# Designing a minibinder against an HPt domain-containing protein

The target was an HPt domain-containing protein from Pseudomonadota, possibly a single domain of a longer chain.

Target sequence: MQEIFLEIAETIEQLCELTKRWTAHEDIPKSQQHECRTLGRELHKIGGESLMREAFYVARGRNPAASVIQCYWDNIGDWRW

Starting binder, 86 residues: SFERLKELIRKAGESGGYSDILMVVKRIESLYKRIMSSNISKEERREKLNRLIESLEDWALLVKDNEEISKEIRKIIEELEKIASQ

The predicted pose of the binder on its target:
């Protein structure tokens, strides 16, 4: 139980670090799009669509431009629903 | 309207950029349509609409230097708030 909470927190923090400097005016580099999608698959594996939604809202709360995450998490479940 | 908002964003992006924000708006519109057509409880519909409103409020702040876009986002927020209160 404690180990899974640490894994969750670390993965969410990685997502927040990846997205913290994204802007509304610039398109995201392909390497960062790929890393974002990898983190989405990890979150889905750990806690499903519910965890993906939670992580998305944490990242967006820190940087509203992180809202573009939803473009790179297509077909990793029905997570926005 | 989402159509007006998408047109304003396309115009702003003619010199580059804004592609990701256009994709975000299209996905918000898709979620809105799904929320309104889904067989979910009134309380669940309100919750999902409030999540969309929060997303739009964040974007309005991010693009506040473009008055046409931010004004259109706020019009959409007002409409969603009315629907969510029903």
């Amino acid at each position: 139980m404690q180990e899974i909470f640490l894994e969750i927190a670390e993965t969410i923090e990685q997502l927040c670090e990846l997205t913290k400097r994204w802007t509304a005016h610039e398109d995201i580099p392909k390497s960062q799009q790929h890393e974002c999608r990898t983190l989405g698959r990890e979150l889905h594996k750990i806690g499903g669509e519910s965890l993906m939604r939670e992580a998305f809202y944490v990242a967006r709360g820190r940087n509203p431009a992180a809202s573009v995450i939803q473009c790179y998490w297509d077909n990793i479940g029905d997570w926005r629903w | 309207s989402f159509e007006r908002l998408k047109e304003l964003i396309r115009k702003a992006g003619e010199s580059g950029g804004y592609s990701d924000i256009l994709m975000v708006v299209k996905r918000i519109e898709s979620l809105y349509k799904r929320i309104m057509s889904s067989n979910i409880s009134k309380e669940e519909r309100r919750e999902k609409l409030n999540r969309l409103i929060e997303s739009l409020e964040d974007w309005a702040l991010l693009v506040k230097d473009n008055e046409e876009i931010s004004k259109e986002i706020r019009k959409i927020i007002e409409e969603l708030e009315k629907i969510a209160s029903q």

The target site combined a helical surface, including Tyr57, Arg60, Pro64, Ala65, Ser67, Val68 and Gln70 to Tyr72, with loop residues Ala24 to Ile28, Asp74, Arg80 and Trp81. The binder faced it mainly through its second and third helices.

All structures and binding effects described here were computed, not measured at the bench. Each round changed the running best binder and was compared with it.

## Round 1: p.Asp20Ser + p.Lys48Arg

Binder Asp20, in helix 2, packed against target Val68 and hydrogen-bonded to Tyr72 and the Ile28 backbone, but lay near the like-charged Asp27. Binder Lys48, in helix 3, touched target Trp81 and hydrogen-bonded to its backbone.

The variant ranked higher and became the running best. Ser20 kept only the Val68 contact, Arg48 grazed target Arg80, and binder Asp65 gained a hydrogen bond to target His25. Relief of charge repulsion plausibly helped, although neither change was tested alone.

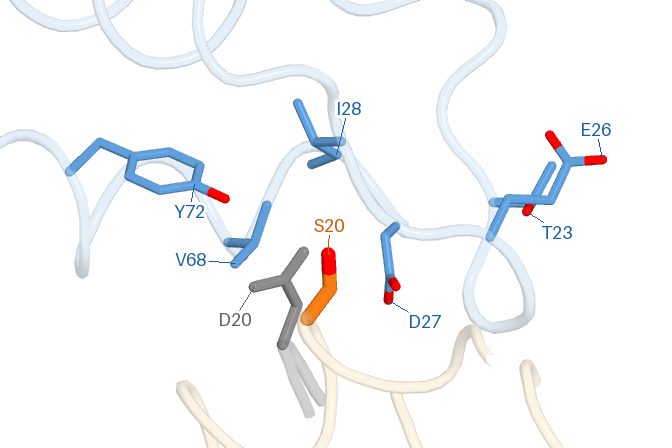
The p.Asp20Ser change near target Asp27, Val68 and Tyr72, with the old side chain gray, the new one orange and target residues blue. These views use one predicted model apiece and draw its polar contacts as dashes; some don't hold up in repeat predictions, and the text doesn't count them.

## Round 2: p.Ile21Phe + p.Asp65Glu

Binder Ile21, in helix 2, had no persistent target contact, while Asp65 reached target His25 from a loop.

This was a poorer predicted binder and was dropped. Phe21 made no lasting contact and Glu65 kept the His25 bond. Binder Ser19 lost a backbone hydrogen bond with target Asp27, hinting at a local shift from either change.

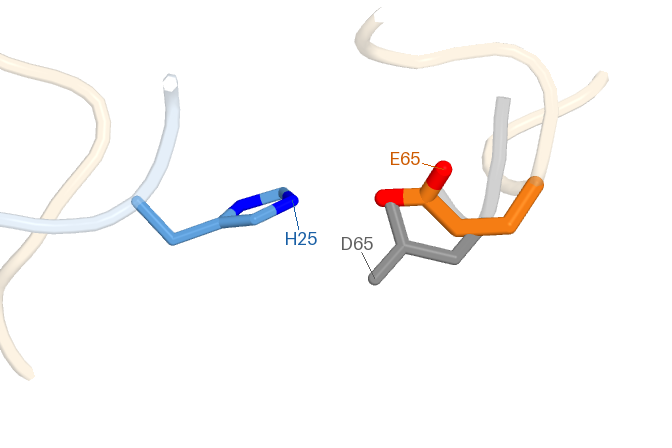
The p.Asp65Glu change beside target His25.

## Round 3: p.Ser20Ala + p.Asp58Gly

Binder Ser20 rested on target Val68, and Asp58, in helix 3, formed a salt bridge with target Arg60.

The pair ranked far lower and was discarded. No reliable binding arrangement emerged. Glycine removes the charge and tends to destabilize helices, but the lost serine hydroxyl could also have mattered.

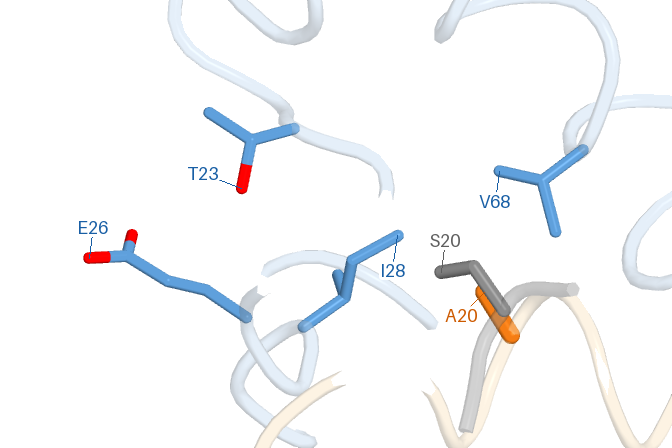
The p.Ser20Ala change near target Glu26, Ile28 and Val68.

## Round 4: p.Glu54Trp + p.Trp59Tyr

In helix 3, binder Glu54 formed a salt bridge with target Arg60. Binder Trp59 packed against target Ala24 and Ala65 and hydrogen-bonded to Ser67.

These changes were predicted to be strongly deleterious and were rejected. The binder could not be placed with confidence. Losing a charge pair, shrinking a well-packed ring, or both might have been responsible.

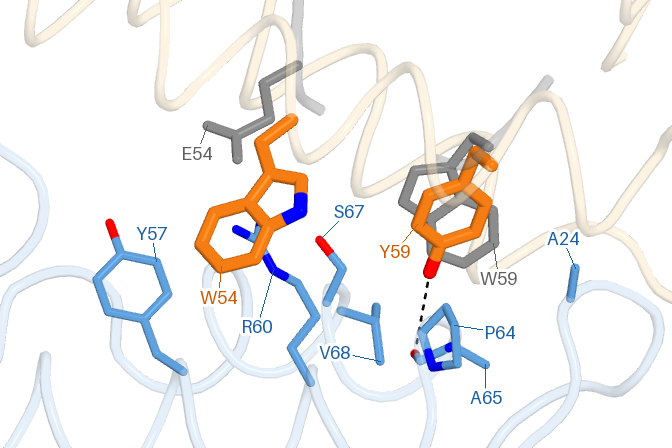
The p.Glu54Trp and p.Trp59Tyr changes with target Ala24, Arg60, Ala65 and Ser67.

## Round 5: p.Ser55Thr

Binder Ser55, in helix 3, only brushed target Gln70.

This single change was predicted to make binding much tighter, giving a new running best. Thr55 hydrogen-bonded to Gln70, and binder Arg51 gained packing against target Trp81. Threonine's extra methyl group probably helped hold the hydroxyl toward its partner.

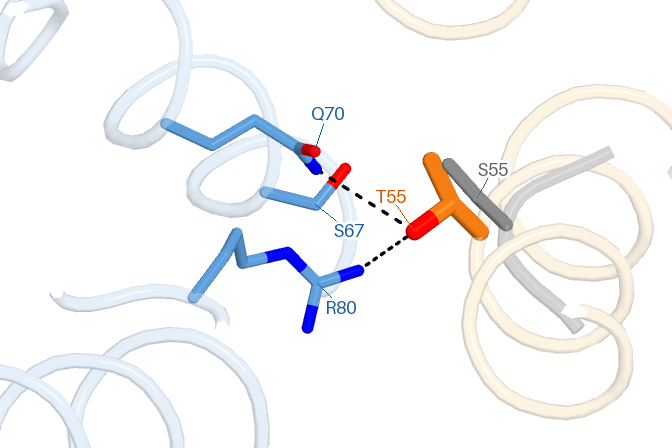
The p.Ser55Thr change with target Ser67, Gln70 and Arg80.

## Round 6: p.Met23Ala

Binder Met23, in helix 2, lay against target Cys71 and Tyr72.

Shortening it was predicted to be neutral, so methionine stayed. Ala23 still touched Cys71, suggesting that the reach to Tyr72 added little.

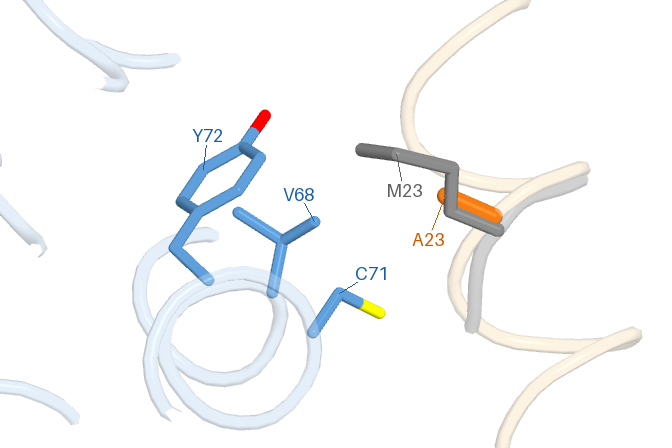
The p.Met23Ala change beside target Cys71 and Tyr72.

## Round 7: p.Ser20Trp + p.Ile35Met

Both positions lay in binder helix 2, with Ser20 against target Val68 and Ile35 just reaching target Trp81.

The variant ranked much lower and was abandoned. Its placement on the target was uncertain. Tryptophan may have crowded the space around Val68, though Met35 could not be excluded as a cause.

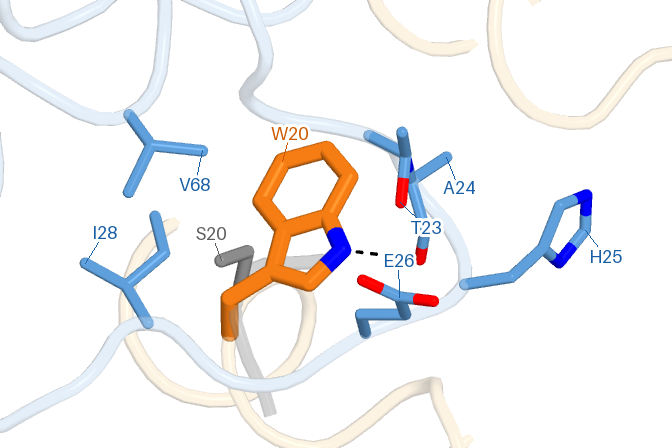
The p.Ser20Trp change near target His25, Ile28 and Val68.

## Round 8: p.Arg51Glu + p.Glu54Asp

In helix 3, binder Arg51 packed against target Trp81 and hydrogen-bonded to the Arg80 backbone. Binder Glu54 touched target Tyr57 and Arg60, hydrogen-bonding to the tyrosine.

Predicted binding was essentially unchanged, and the running best stood. Glu51 paired with target Arg80 and hydrogen-bonded to Tyr57, while the shorter Asp54 scarcely reached Arg60. Binder Thr55 switched from target Gln70 to Arg60. Gains and losses may have cancelled.

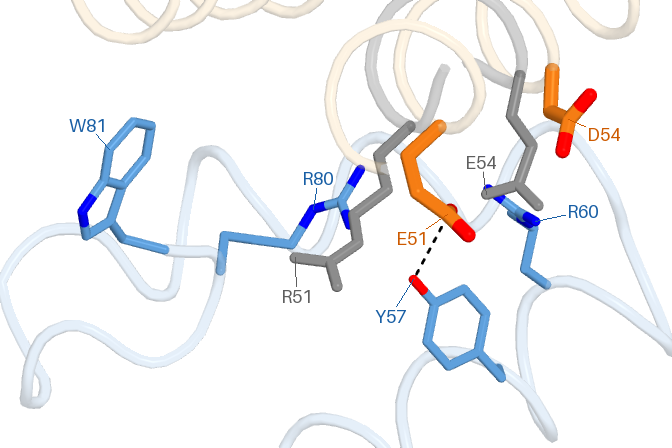
The p.Arg51Glu and p.Glu54Asp changes with target Tyr57, Arg60, Arg80 and Trp81.

## Round 9: p.Ser20Tyr + p.Arg34Ile

Binder Ser20 contacted target Val68, and Arg34, farther along helix 2, formed a salt bridge with target Asp78.

The pair was expected to reduce affinity sharply and was not kept. No dependable complex was modelled. A bulky ring at position 20 was again suspect, but so was the lost salt bridge.

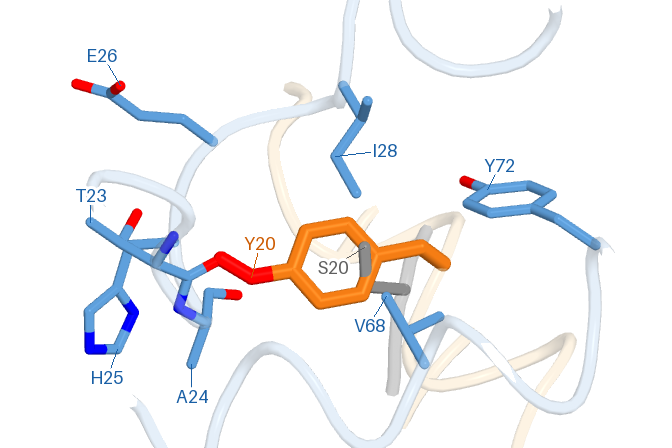
The p.Ser20Tyr change near target Ile28, Val68 and Tyr72.

## Round 10: p.Arg34Tyr + p.Trp59Tyr

Binder Arg34 paired with target Asp78, while Trp59 contacted target Ala24, Ala65 and Ser67.

The result was a much poorer predicted binder, also set aside. Tyr34 found no steady partner. Tyr59 packed against Ala24 and Ser67 but lost Ala65 and the Ser67 hydrogen bond. Tryptophan's larger ring and its NH donor probably suited this spot better, although losing Arg34 confounded the comparison.

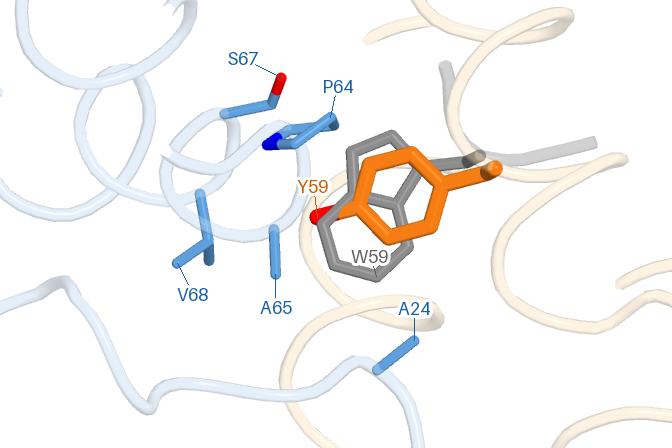
The p.Trp59Tyr change with target Ala24, Ala65 and Ser67.

## Round 11: p.Arg48Lys + p.Arg51Glu

Binder Arg48 and Arg51 both lay against target Trp81, with Arg51 also bonded to the target Arg80 backbone.

The variant ranked about level and was not adopted. Lys48 touched Trp81 and regained its backbone hydrogen bond, and Glu51 formed salt bridges with target Arg53 and Arg80. Binder Glu54 lost target Tyr57, perhaps offsetting these gains.

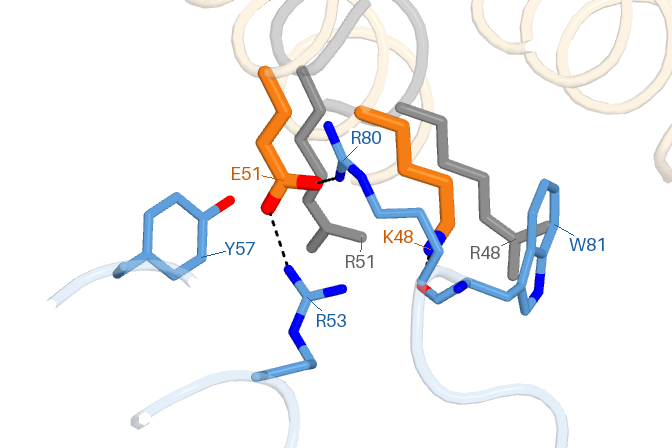
The p.Arg48Lys and p.Arg51Glu changes with target Arg53, Arg80 and Trp81.

## Round 12: p.Leu31Phe + p.Asp65Pro

Binder Leu31, in helix 2, packed against target Trp81, and Asp65 hydrogen-bonded to target His25.

This variant was predicted to bind far more weakly and was dropped. Phe31 still touched Trp81, but Pro65 had no stable contact. Proline lacks a hydrogen-bonding side chain and constrains the backbone, making it a plausible cause, though the larger Phe31 may have contributed.

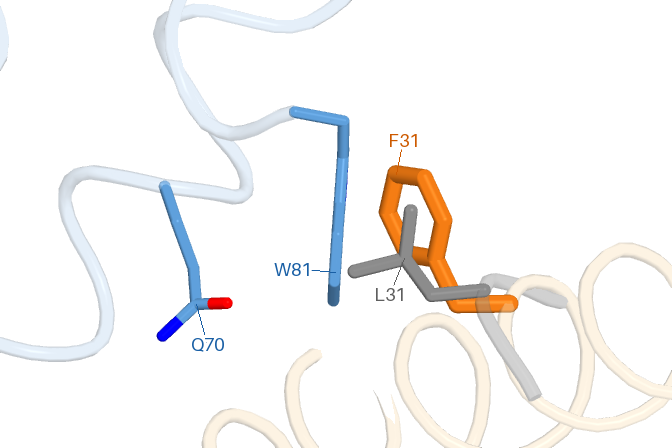
The p.Leu31Phe change beside target Gln70 and Trp81.

## Round 13: p.Ser20Asp + p.Asp65Phe

Binder Ser20 sat against target Val68, while Asp65 was bonded to target His25.

The combination ranked far lower and was rejected. No trustworthy arrangement was found. Aspartate probably restored repulsion with target Asp27, but the starting binder had accommodated it, so replacing polar Asp65 likely mattered too.

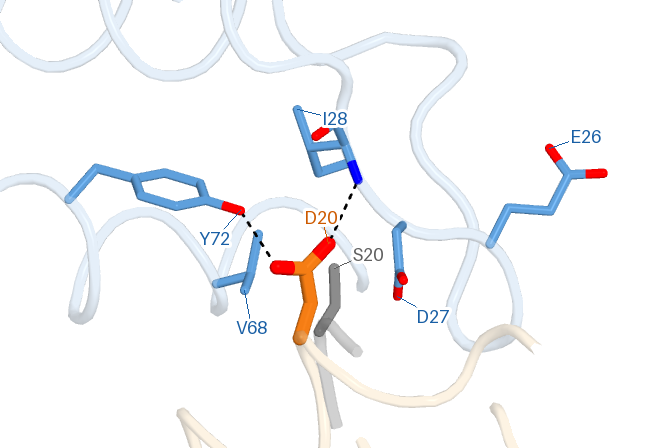
The p.Ser20Asp change near target Glu26, Asp27 and Val68.

## Round 14: p.Arg27Tyr

Binder Arg27, in helix 2, packed against target Gln70 and Cys71, hydrogen-bonded to the Gln70 backbone and formed a salt bridge with Asp74.

The swap was predicted to be neutral, and arginine remained. Tyr27 lay across target Gln70, Cys71, Asp74 and Arg80, so broad packing apparently compensated for the polar bonds.

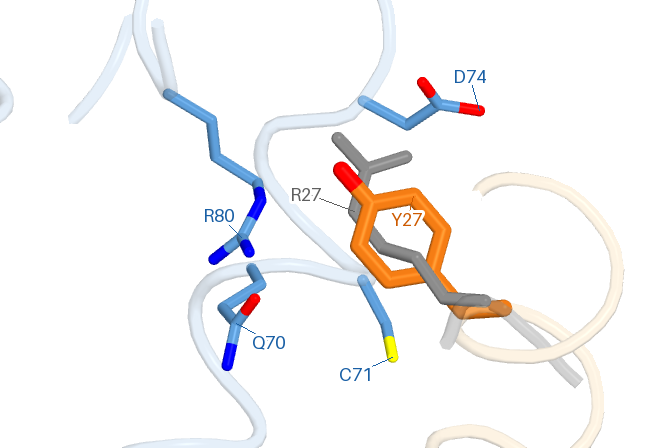
The p.Arg27Tyr change with target Gln70, Cys71, Asp74 and Arg80.

## Round 15: p.Ile83Leu

Binder Ile83, in helix 4, made no sustained contact with the target.

The ranking hardly moved, and isoleucine was retained. Leu83 also stayed clear of the target, consistent with a conservative swap outside the interface.

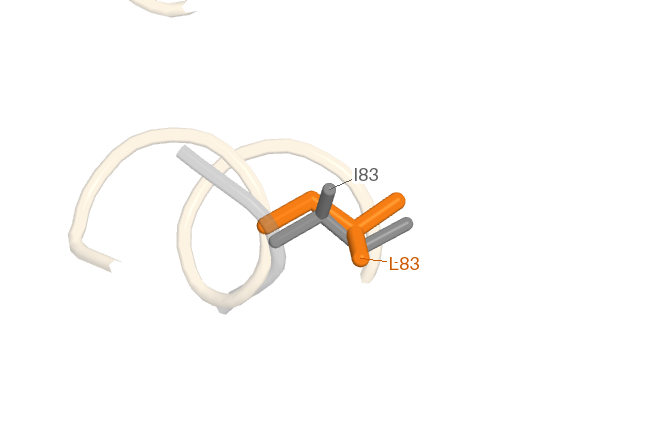
The p.Ile83Leu change, with no target residue close enough to be drawn.

## Round 16: p.Leu31Gln + p.Arg51Ile

Binder Leu31 and Arg51 both touched target Trp81, and Arg51 also hydrogen-bonded to the target Arg80 backbone.

Together the changes were expected to enhance affinity, and the variant became the running best. Gln31 and Ile51 both packed against Trp81, while binder Arg27 gained a hydrogen bond to target Gln70 and packing with Asp74. Removing a positive charge near target arginines might have helped, but the variants carrying Glu51 did that without gain. Nonpolar packing by Ile51 was another possibility, inseparable from the effect of Gln31.

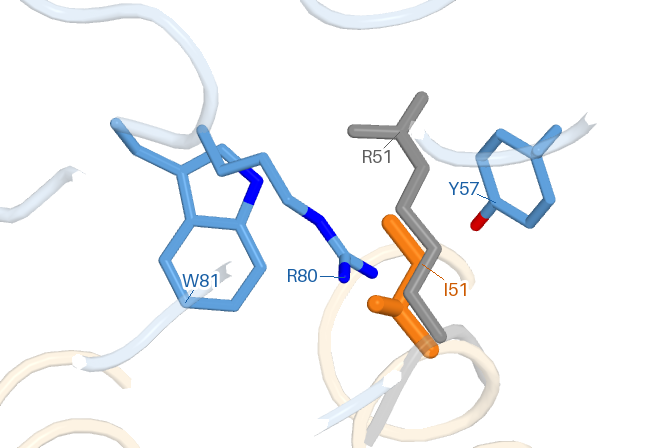
The p.Arg51Ile change with target Tyr57, Arg80 and Trp81.

## Round 17: p.Tyr18Trp + p.Arg27Tyr

Binder Tyr18, in a loop, packed against target His25. Binder Arg27 contacted target Gln70, Cys71 and Asp74 through packing and polar bonds.

Predicted affinity stayed about the same, so neither change was kept. Trp18 retained His25 and added a backbone hydrogen bond with target Asp27. Tyr27 preserved the packing without the polar bonds, again suggesting that a ring could serve there.

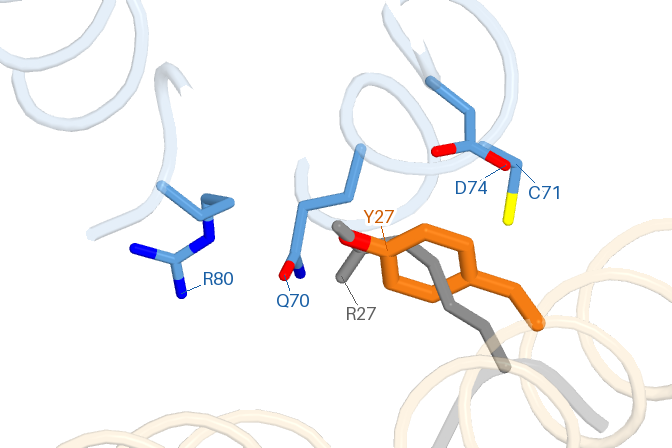
The p.Arg27Tyr change with target Gln70, Cys71, Asp74 and Arg80.

## The final design

The best design came from round 16 and carried p.Asp20Ser + p.Leu31Gln + p.Lys48Arg + p.Arg51Ile + p.Ser55Thr. It ranked far higher than the starting binder, with a confidently predicted interface.

Final sequence: SFERLKELIRKAGESGGYSSILMVVKRIESQYKRIMSSNISKEERRERLNILIETLEDWALLVKDNEEISKEIRKIIEELEKIASQ

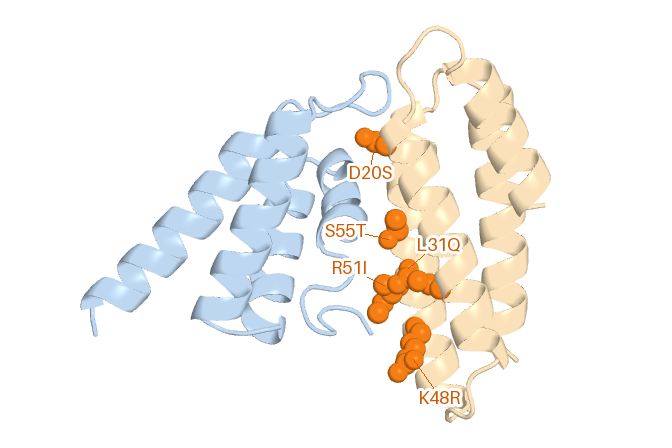
The final complex, with the target pale blue, the binder pale orange and side chains differing from the start as orange spheres.

## What the predictions favored

The clearest preference was threonine at binder position 55, hydrogen-bonding to target Gln70. Paired changes more tentatively favored small, uncharged Ser20 against target Val68, and Gln31 with Ile51 around target Trp81.

The predictions also supported keeping binder Trp59 against target Ala24, Ala65 and Ser67, acidic Glu54 and Asp58 near target Arg60, Asp65 at target His25, and basic Arg34, which had paired with target Asp78. Binder position 27 accepted arginine or tyrosine, position 23 tolerated alanine, and salt bridges from Glu51 brought no net gain.

Changes to avoid, all judged in pairs, included large rings, aspartate or alanine at binder position 20, glycine at 58, tryptophan at 54, tyrosine at 59, and replacing Arg34 or Asp65.